Refining a nanobody against a bacterial retroviral aspartyl protease

The target is a retroviral-type aspartyl protease from bacteria, possibly one domain of a larger protein. The site combines strands, nearby loops and one face of a helix.

Target sequence: MGTFHVKFTIRNPANPERSLHLEGLVDSGAHFTQVPMTLLEQIGLIPFGTRRVQYADGTVISKPVASAEIQIGDEVTPTVILCGGPSDLILLGAFTLEGLNLGVDPVRKTLVPLIAPQA

Starting nanobody sequence: QVQLVESGGGVVQTGDSLMLSCTVSGHTSSIVFMGWFRQTPRKQREFVAAIFKNLRATIYGNSVKGRFTVSRDNAKNMVYLRMNSLKPEDTAVYFCAVLEDEKKPVFNEEDYKYWGQGTQVTVSS

Predicted starting complex, target first:
Amino acid sequence: MGTFHVKFTIRNPANPERSLHLEGLVDSGAHFTQVPMTLLEQIGLIPFGTRRVQYADGTVISKPVASAEIQIGDEVTPTVILCGGPSDLILLGAFTLEGLNLGVDPVRKTLVPLIAPQA
Amino acid sequence: QVQLVESGGGVVQTGDSLMLSCTVSGHTSSIVFMGWFRQTPRKQREFVAAIFKNLRATIYGNSVKGRFTVSRDNAKNMVYLRMNSLKPEDTAVYFCAVLEDEKKPVFNEEDYKYWGQGTQVTVSS
């Protein structure tokens, strides 16, 4: 399965003058975007709750979550961010990509426009 | 015991690009953030940009966002600041600095222990 890095901007909506520019891994297995907590603290993001997530080995854990705005190119979306520990990867998850009308081309290892169906 | 030396400053015209370099030496294993600040005679040092030593992350001051890019080469212990679309307002002495405490905000100059001597950038109209 093809993985690749994508540059994106993350903002705290409550303090939009501060933003982080991150390079995150796009991986078909990640639902939530994940960012190490030490990075989120730089822009004043604090967790508002937790989410239970399941890893590929079947393990289920609760992780802190924060609310952030993510921008890729001209597209912007609010999204939930899993707050990672110091050794966790920066991941760009499917939930965030869908909010940006973006999909993954795993063969070309790139993001492509994707218009989601609306019922 | 960290030493920092900036280079690459000079006199340029409005709209030009310039790249500053910072050589970081000494006991570098505890460095978490590597940052750039600038100083004009009328103001306190202004935060310009920072890069995390071991994470794929950067942060920028509002006045330079979209125009400046910070980068690093950890194998060479180098930090860079590429400045595009320079304006007369960007005229300042630019300082490289390092921060060893991950709990401190990158934009607070008071928390940085090690500083270079600075390099002058002058942007003429």

Residues are numbered sequentially along each chain, without an antibody numbering scheme. The target's site includes a loop at P16 to S19, a strand at L20 to E23, and helix residues T38, L39, E41 and Q42. The nanobody meets it with CDR2, CDR3 and some framework.

All structures and binding effects here are model predictions, not experimental findings. Each step makes one substitution in the incumbent, the best nanobody so far, and is judged against it.

Q: Is binding to the target preserved in the V106Y variant?

A: No, predicted binding is reduced. In CDR3, tyrosine keeps valine's backbone hydrogen bond to target Q42 and adds packing against it. However, binder F52 loses contact with Q42, and binder F107 with target R18. Those losses may outweigh the local gain, and valine stays.

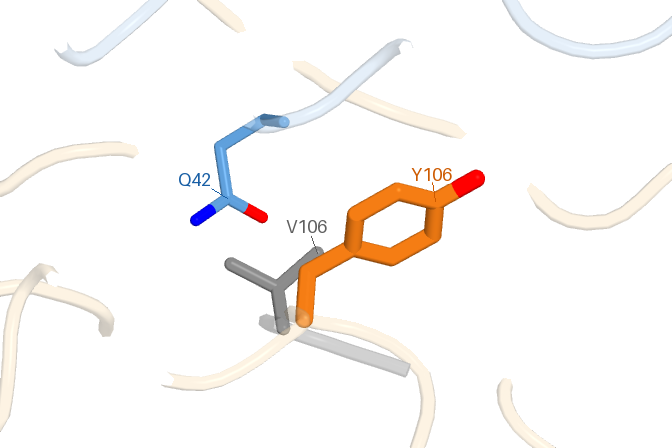
V106Y beside target Q42, with the old side chain in gray, the new one in orange and the target in blue. In every panel, a dashed line is a polar contact in that particular model; some don't hold up in repeat predictions, and the text doesn't count them.

Q: Could R56N give the binder a tighter hold on the target?

A: No, the modelled hold is far looser. This CDR2 arginine lies against target H5 and E23, making both a salt bridge and a backbone-to-backbone hydrogen bond with E23. With asparagine, the nanobody cannot be placed reliably. A short polar side chain may supply too little packing here, and the substitution is dropped.

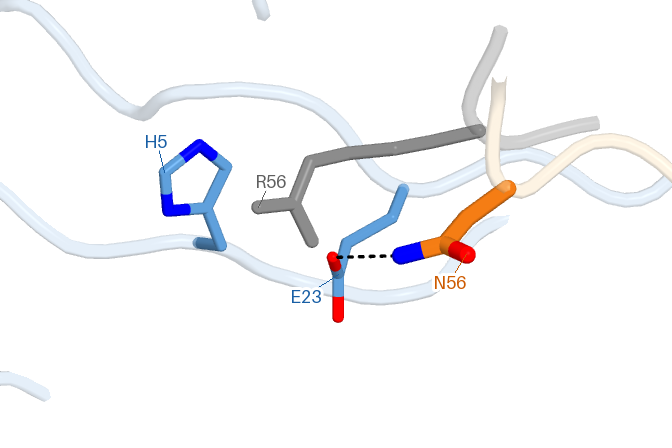
R56N with target H5 and E23.

Q: Does the F33R variant gain or lose affinity for the target?

A: It loses predicted affinity. In CDR1, phenylalanine only grazes target Q42, and arginine does no more than graze T38 and Q42. Binder R56 gains a hydrogen bond to target H5, but binder K104 loses its backbone bond to Q42, perhaps the costlier change. Phenylalanine stays.

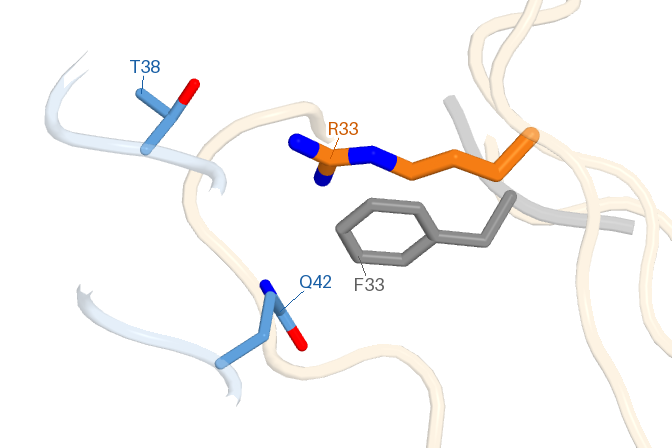
F33R with target T38 and Q42.

Q: Is F107E a neutral change as far as binding goes?

A: No, it is predicted to be highly detrimental. The CDR3 phenylalanine rests against target R18, whereas the glutamate variant yields no dependable complex. An acid near arginine looks attractive, but an aromatic ring offers a broad packing surface that opposite charge apparently cannot replace here. The incumbent stands.

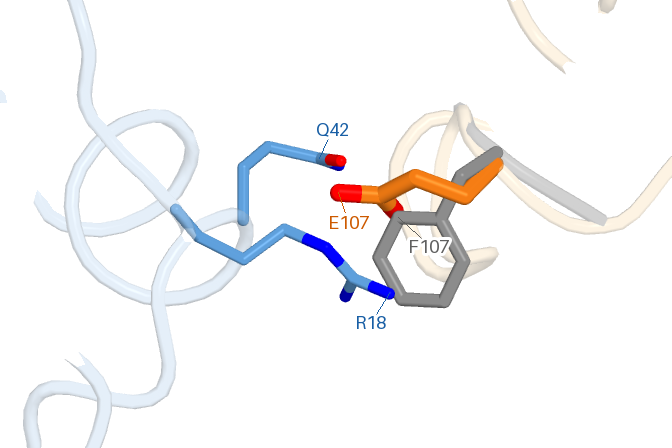
F107E laid onto the earlier design's pose, with target R18 and Q42.

Q: Does the K104H variant preserve binding to the target?

A: No, computed binding is reduced. Both residues at this CDR3 position make a backbone hydrogen bond to target Q42, so the contacts do not explain the loss. Lysine stays.

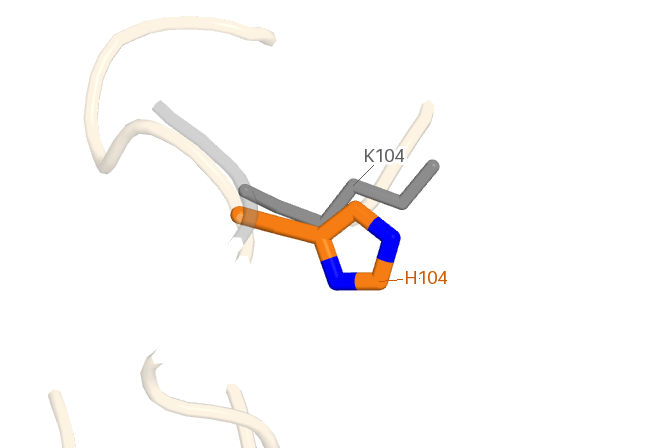
K104H, with no target residue close enough to be drawn.

Q: Could A57G tighten the binder's hold?

A: No, the expected hold is far looser. This CDR2 alanine sits against target L39, and with glycine no convincing arrangement emerges. Glycine removes the methyl group and frees the backbone, either of which could unsettle the neighbouring hydrogen bonds to the target strand. Alanine stays.

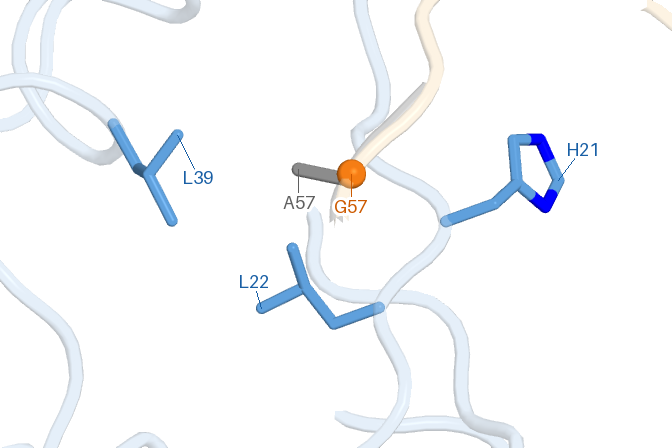
A57G laid onto the earlier design's pose, with target H21, L22 and L39.

Q: Tell me whether the P105L variant gains or loses affinity for the target.

A: It gains predicted affinity. Proline in CDR3 hardly reaches target Q42, while leucine packs against it. The longer nonpolar side chain probably covers this part of the helix better. P105L is carried forward as the new incumbent.

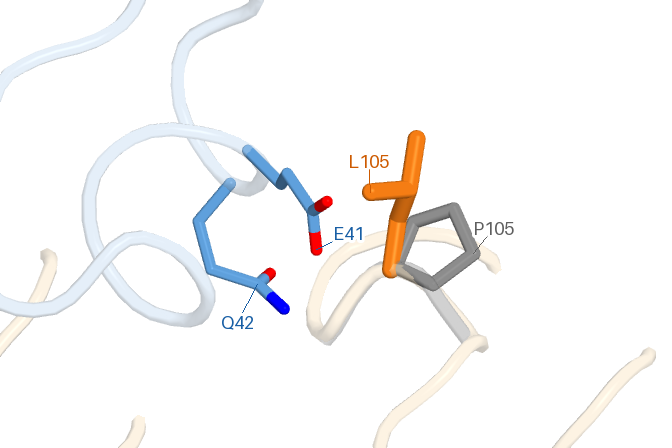
P105L with target E41 and Q42.

Q: Is F52H neutral for binding?

A: No, it is predicted to be beneficial. Phenylalanine in CDR2 presses against target L39 and Q42, whereas histidine only brushes L39. Yet binder F33 and I59 now pack against target Q42, and binder L55 against target P36. The smaller ring may let its neighbours settle closer. F52H joins P105L in the incumbent.

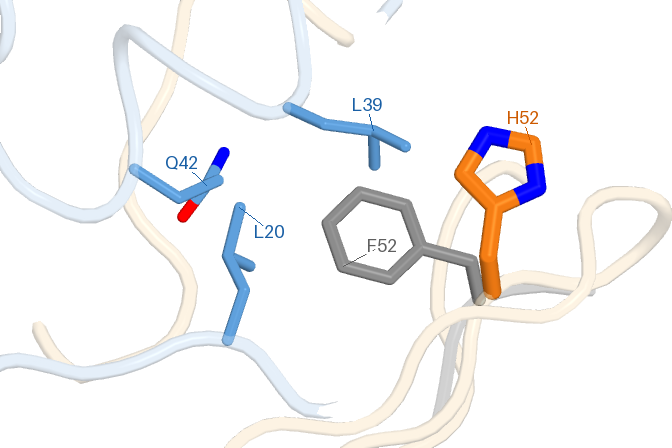
F52H with target L20, L39 and Q42.

Q: Is binding preserved in the K103H variant?

A: Yes, predicted binding is essentially preserved. This CDR3 lysine has no lasting target contact, and histidine just skims target E41, apparently too lightly to matter. The incumbent is unchanged.

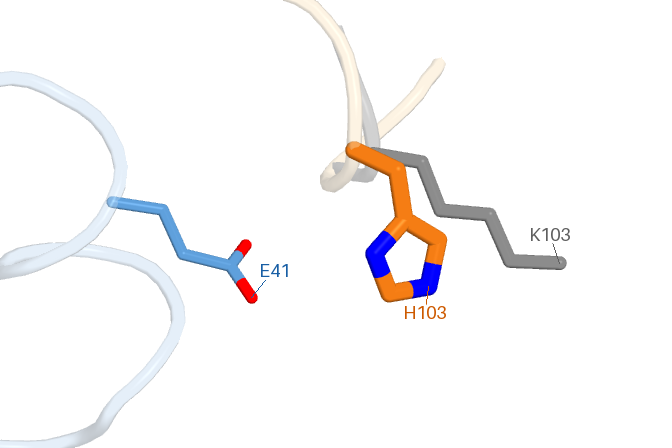
K103H with target E41.

Q: Could R56P give the binder a tighter hold?

A: Yes, the modelled hold is tighter. Proline gives up arginine's salt bridge to target E23 and its hydrogen bond and packing with target H5, while binder L55 loses contact with target P36. But proline keeps the backbone hydrogen bond and packing with E23, and also meets target I90.

The salt bridge therefore seems dispensable, and its loss alone is unlikely to explain R56N. Arginine and proline both offer more nonpolar surface than asparagine, and proline may also steady the backbone. R56P is carried forward.

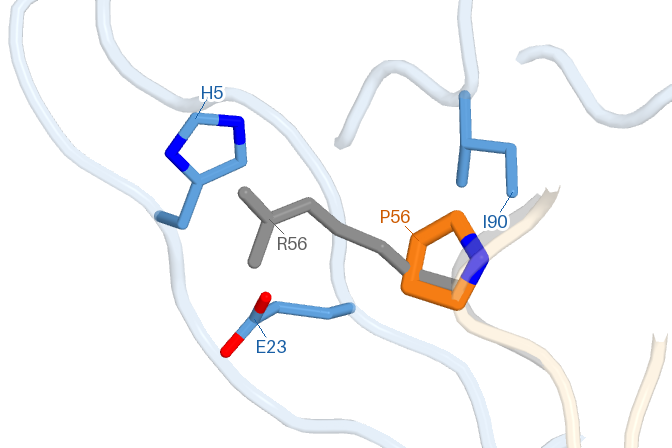
R56P with target H5, E23 and I90.

Q: Does the E102P variant gain or lose affinity?

A: Neither; computed affinity is about the same. The CDR3 glutamate leans on target T38, and proline makes no persistent contact, which suggests that this packing contributes little. Glutamate stays.

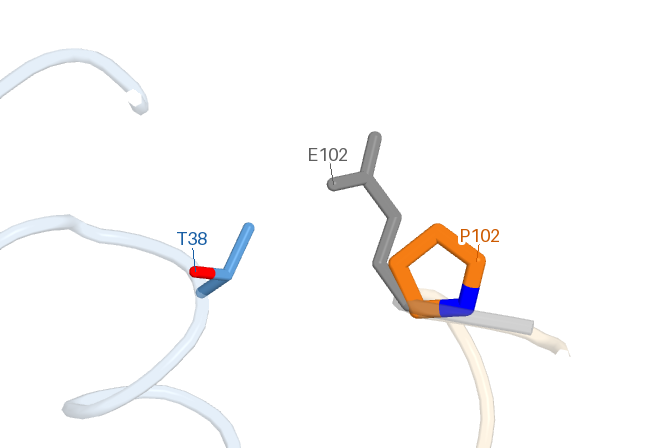
E102P with target T38.

Q: Is D111N a neutral change for binding?

A: Yes, it is predicted to be about neutral. Neither side chain at this CDR3 position steadily engages the target. A hydrogen bond appears between binder K65 and target S19, without evident benefit. The incumbent stands.

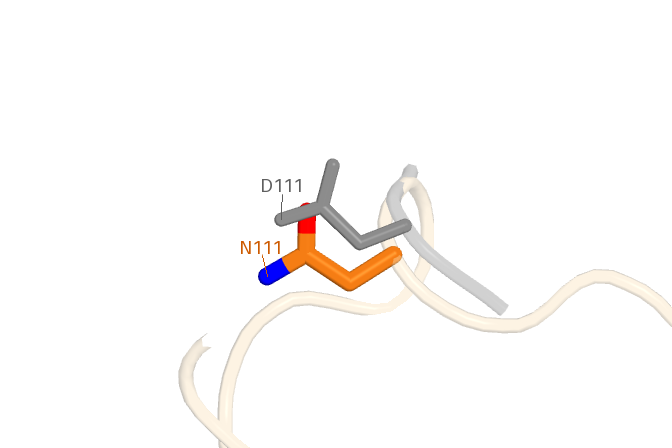
D111N, with no target residue near enough to be drawn.

Q: Is binding preserved with K103H now that the incumbent carries R56P?

A: Yes, modelled binding is again essentially preserved. As before, lysine has no stable partner and histidine only brushes target E41. The substitution is not kept.

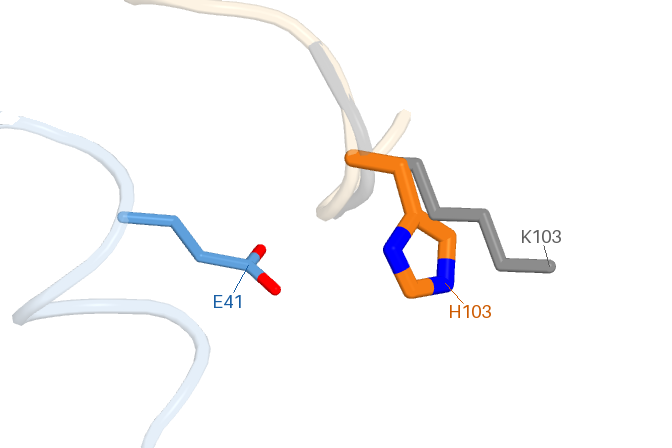
K103H beside target E41.

Q: Could A57M strengthen the binder's hold on the target?

A: No, the predicted hold is far looser. Alanine fits against target L39, but the methionine variant cannot be positioned with confidence. Since glycine also fares badly, the space between the target's strand and helix may suit a methyl group and little more. Alanine stays.

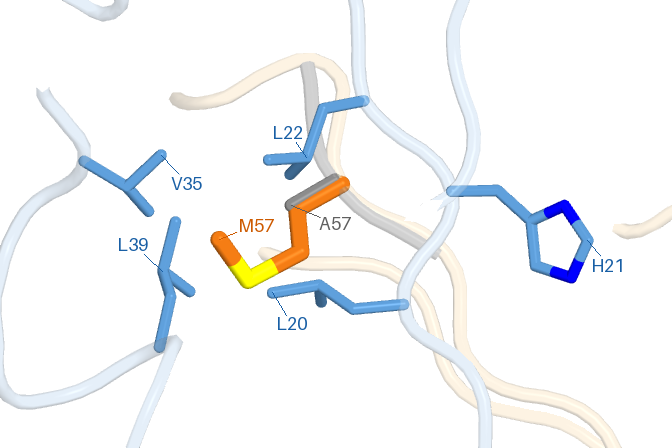
A57M laid onto the earlier design's pose, with target L20, H21, L22, V35 and L39.

Q: Tell me whether the I59V variant gains or loses affinity.

A: It loses a great deal of predicted affinity. Isoleucine in CDR2 spans target L20 and Q42, while valine, one carbon shorter, keeps only L20. Binder V106 also loses its backbone hydrogen bond to Q42. New packing of binder F33 and H52 against target L39, and of binder L105 against target I43, does not compensate. Engaging Q42 appears to matter more, and isoleucine stays.

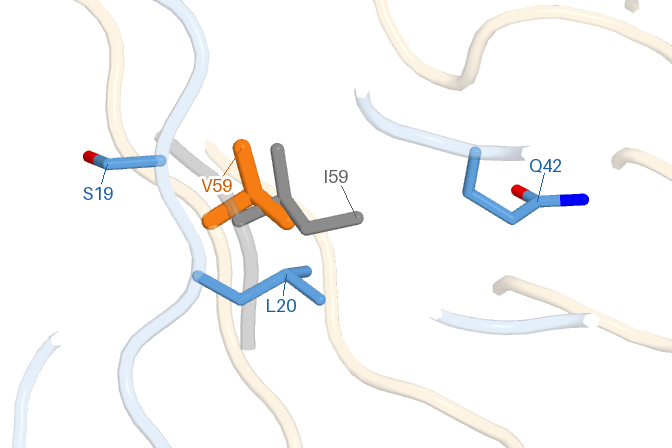
I59V with target S19, L20 and Q42.

Q: Is A57N neutral as far as binding goes?

A: No, it is computed to be highly detrimental. Alanine tucks against target L39, while asparagine leaves no trustworthy bound structure to inspect. A larger, polar side chain probably suits this snug, nonpolar spot poorly. The incumbent stands.

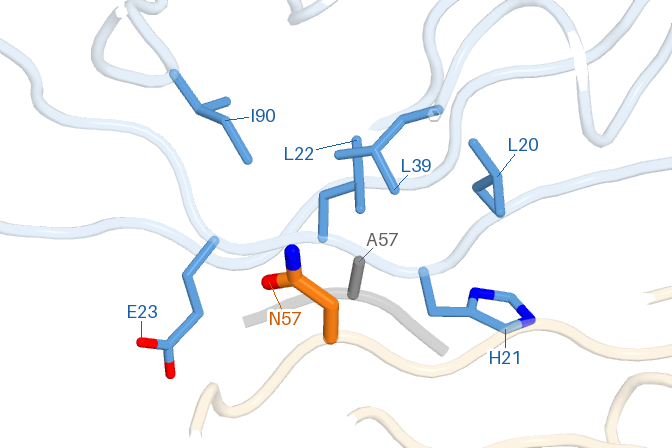
A57N with target L20, H21, L22, E23, L39 and I90.

The best design overall is F52H/R56P/P105L. It is predicted to bind far better than the starting nanobody, and its interface is modelled with confidence.

Final sequence: QVQLVESGGGVVQTGDSLMLSCTVSGHTSSIVFMGWFRQTPRKQREFVAAIHKNLPATIYGNSVKGRFTVSRDNAKNMVYLRMNSLKPEDTAVYFCAVLEDEKKLVFNEEDYKYWGQGTQVTVSS

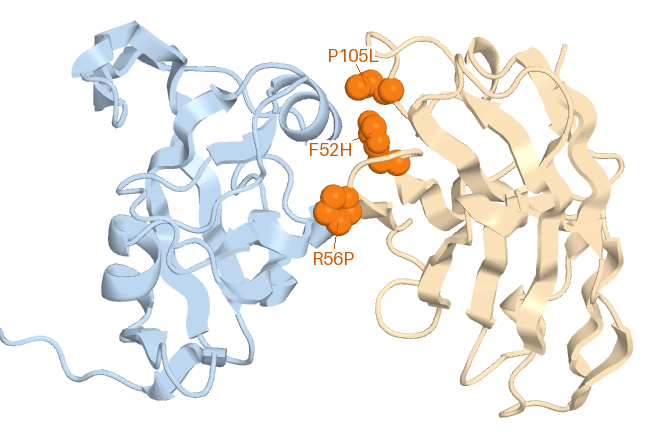
The whole final complex, with the target in pale blue, the binder in pale orange and the F52H/R56P/P105L side chains as orange spheres.

Against this target, the predictions favor a CDR2 that pairs with the target strand, backbone to backbone, through binder P56 to target E23 and binder T58 to target H21. Proline does best of the residues tried at 56, where it also reaches target I90. Alanine is favored at 57, against target L39, and isoleucine at 59, bridging target L20 and Q42. Binder L55, Y60 and N62 add packing against target L39, H21 and E17 respectively, though no step tests them.

On the helix, the predictions favor surrounding target Q42 with nonpolar side chains at binder 33, 59 and 105, plus backbone hydrogen bonds from binder K104 and V106. Histidine is preferred to phenylalanine at binder 52, and an aromatic ring to an acid at binder 107, facing target R18. Binder positions 102, 103 and 111 tolerate the substitutions tried.

The predictions argue most strongly against glycine, methionine or asparagine at binder 57, asparagine at 56, valine at 59 and glutamate at 107. Less severely, they disfavor arginine at 33, histidine at 104 and tyrosine at 106.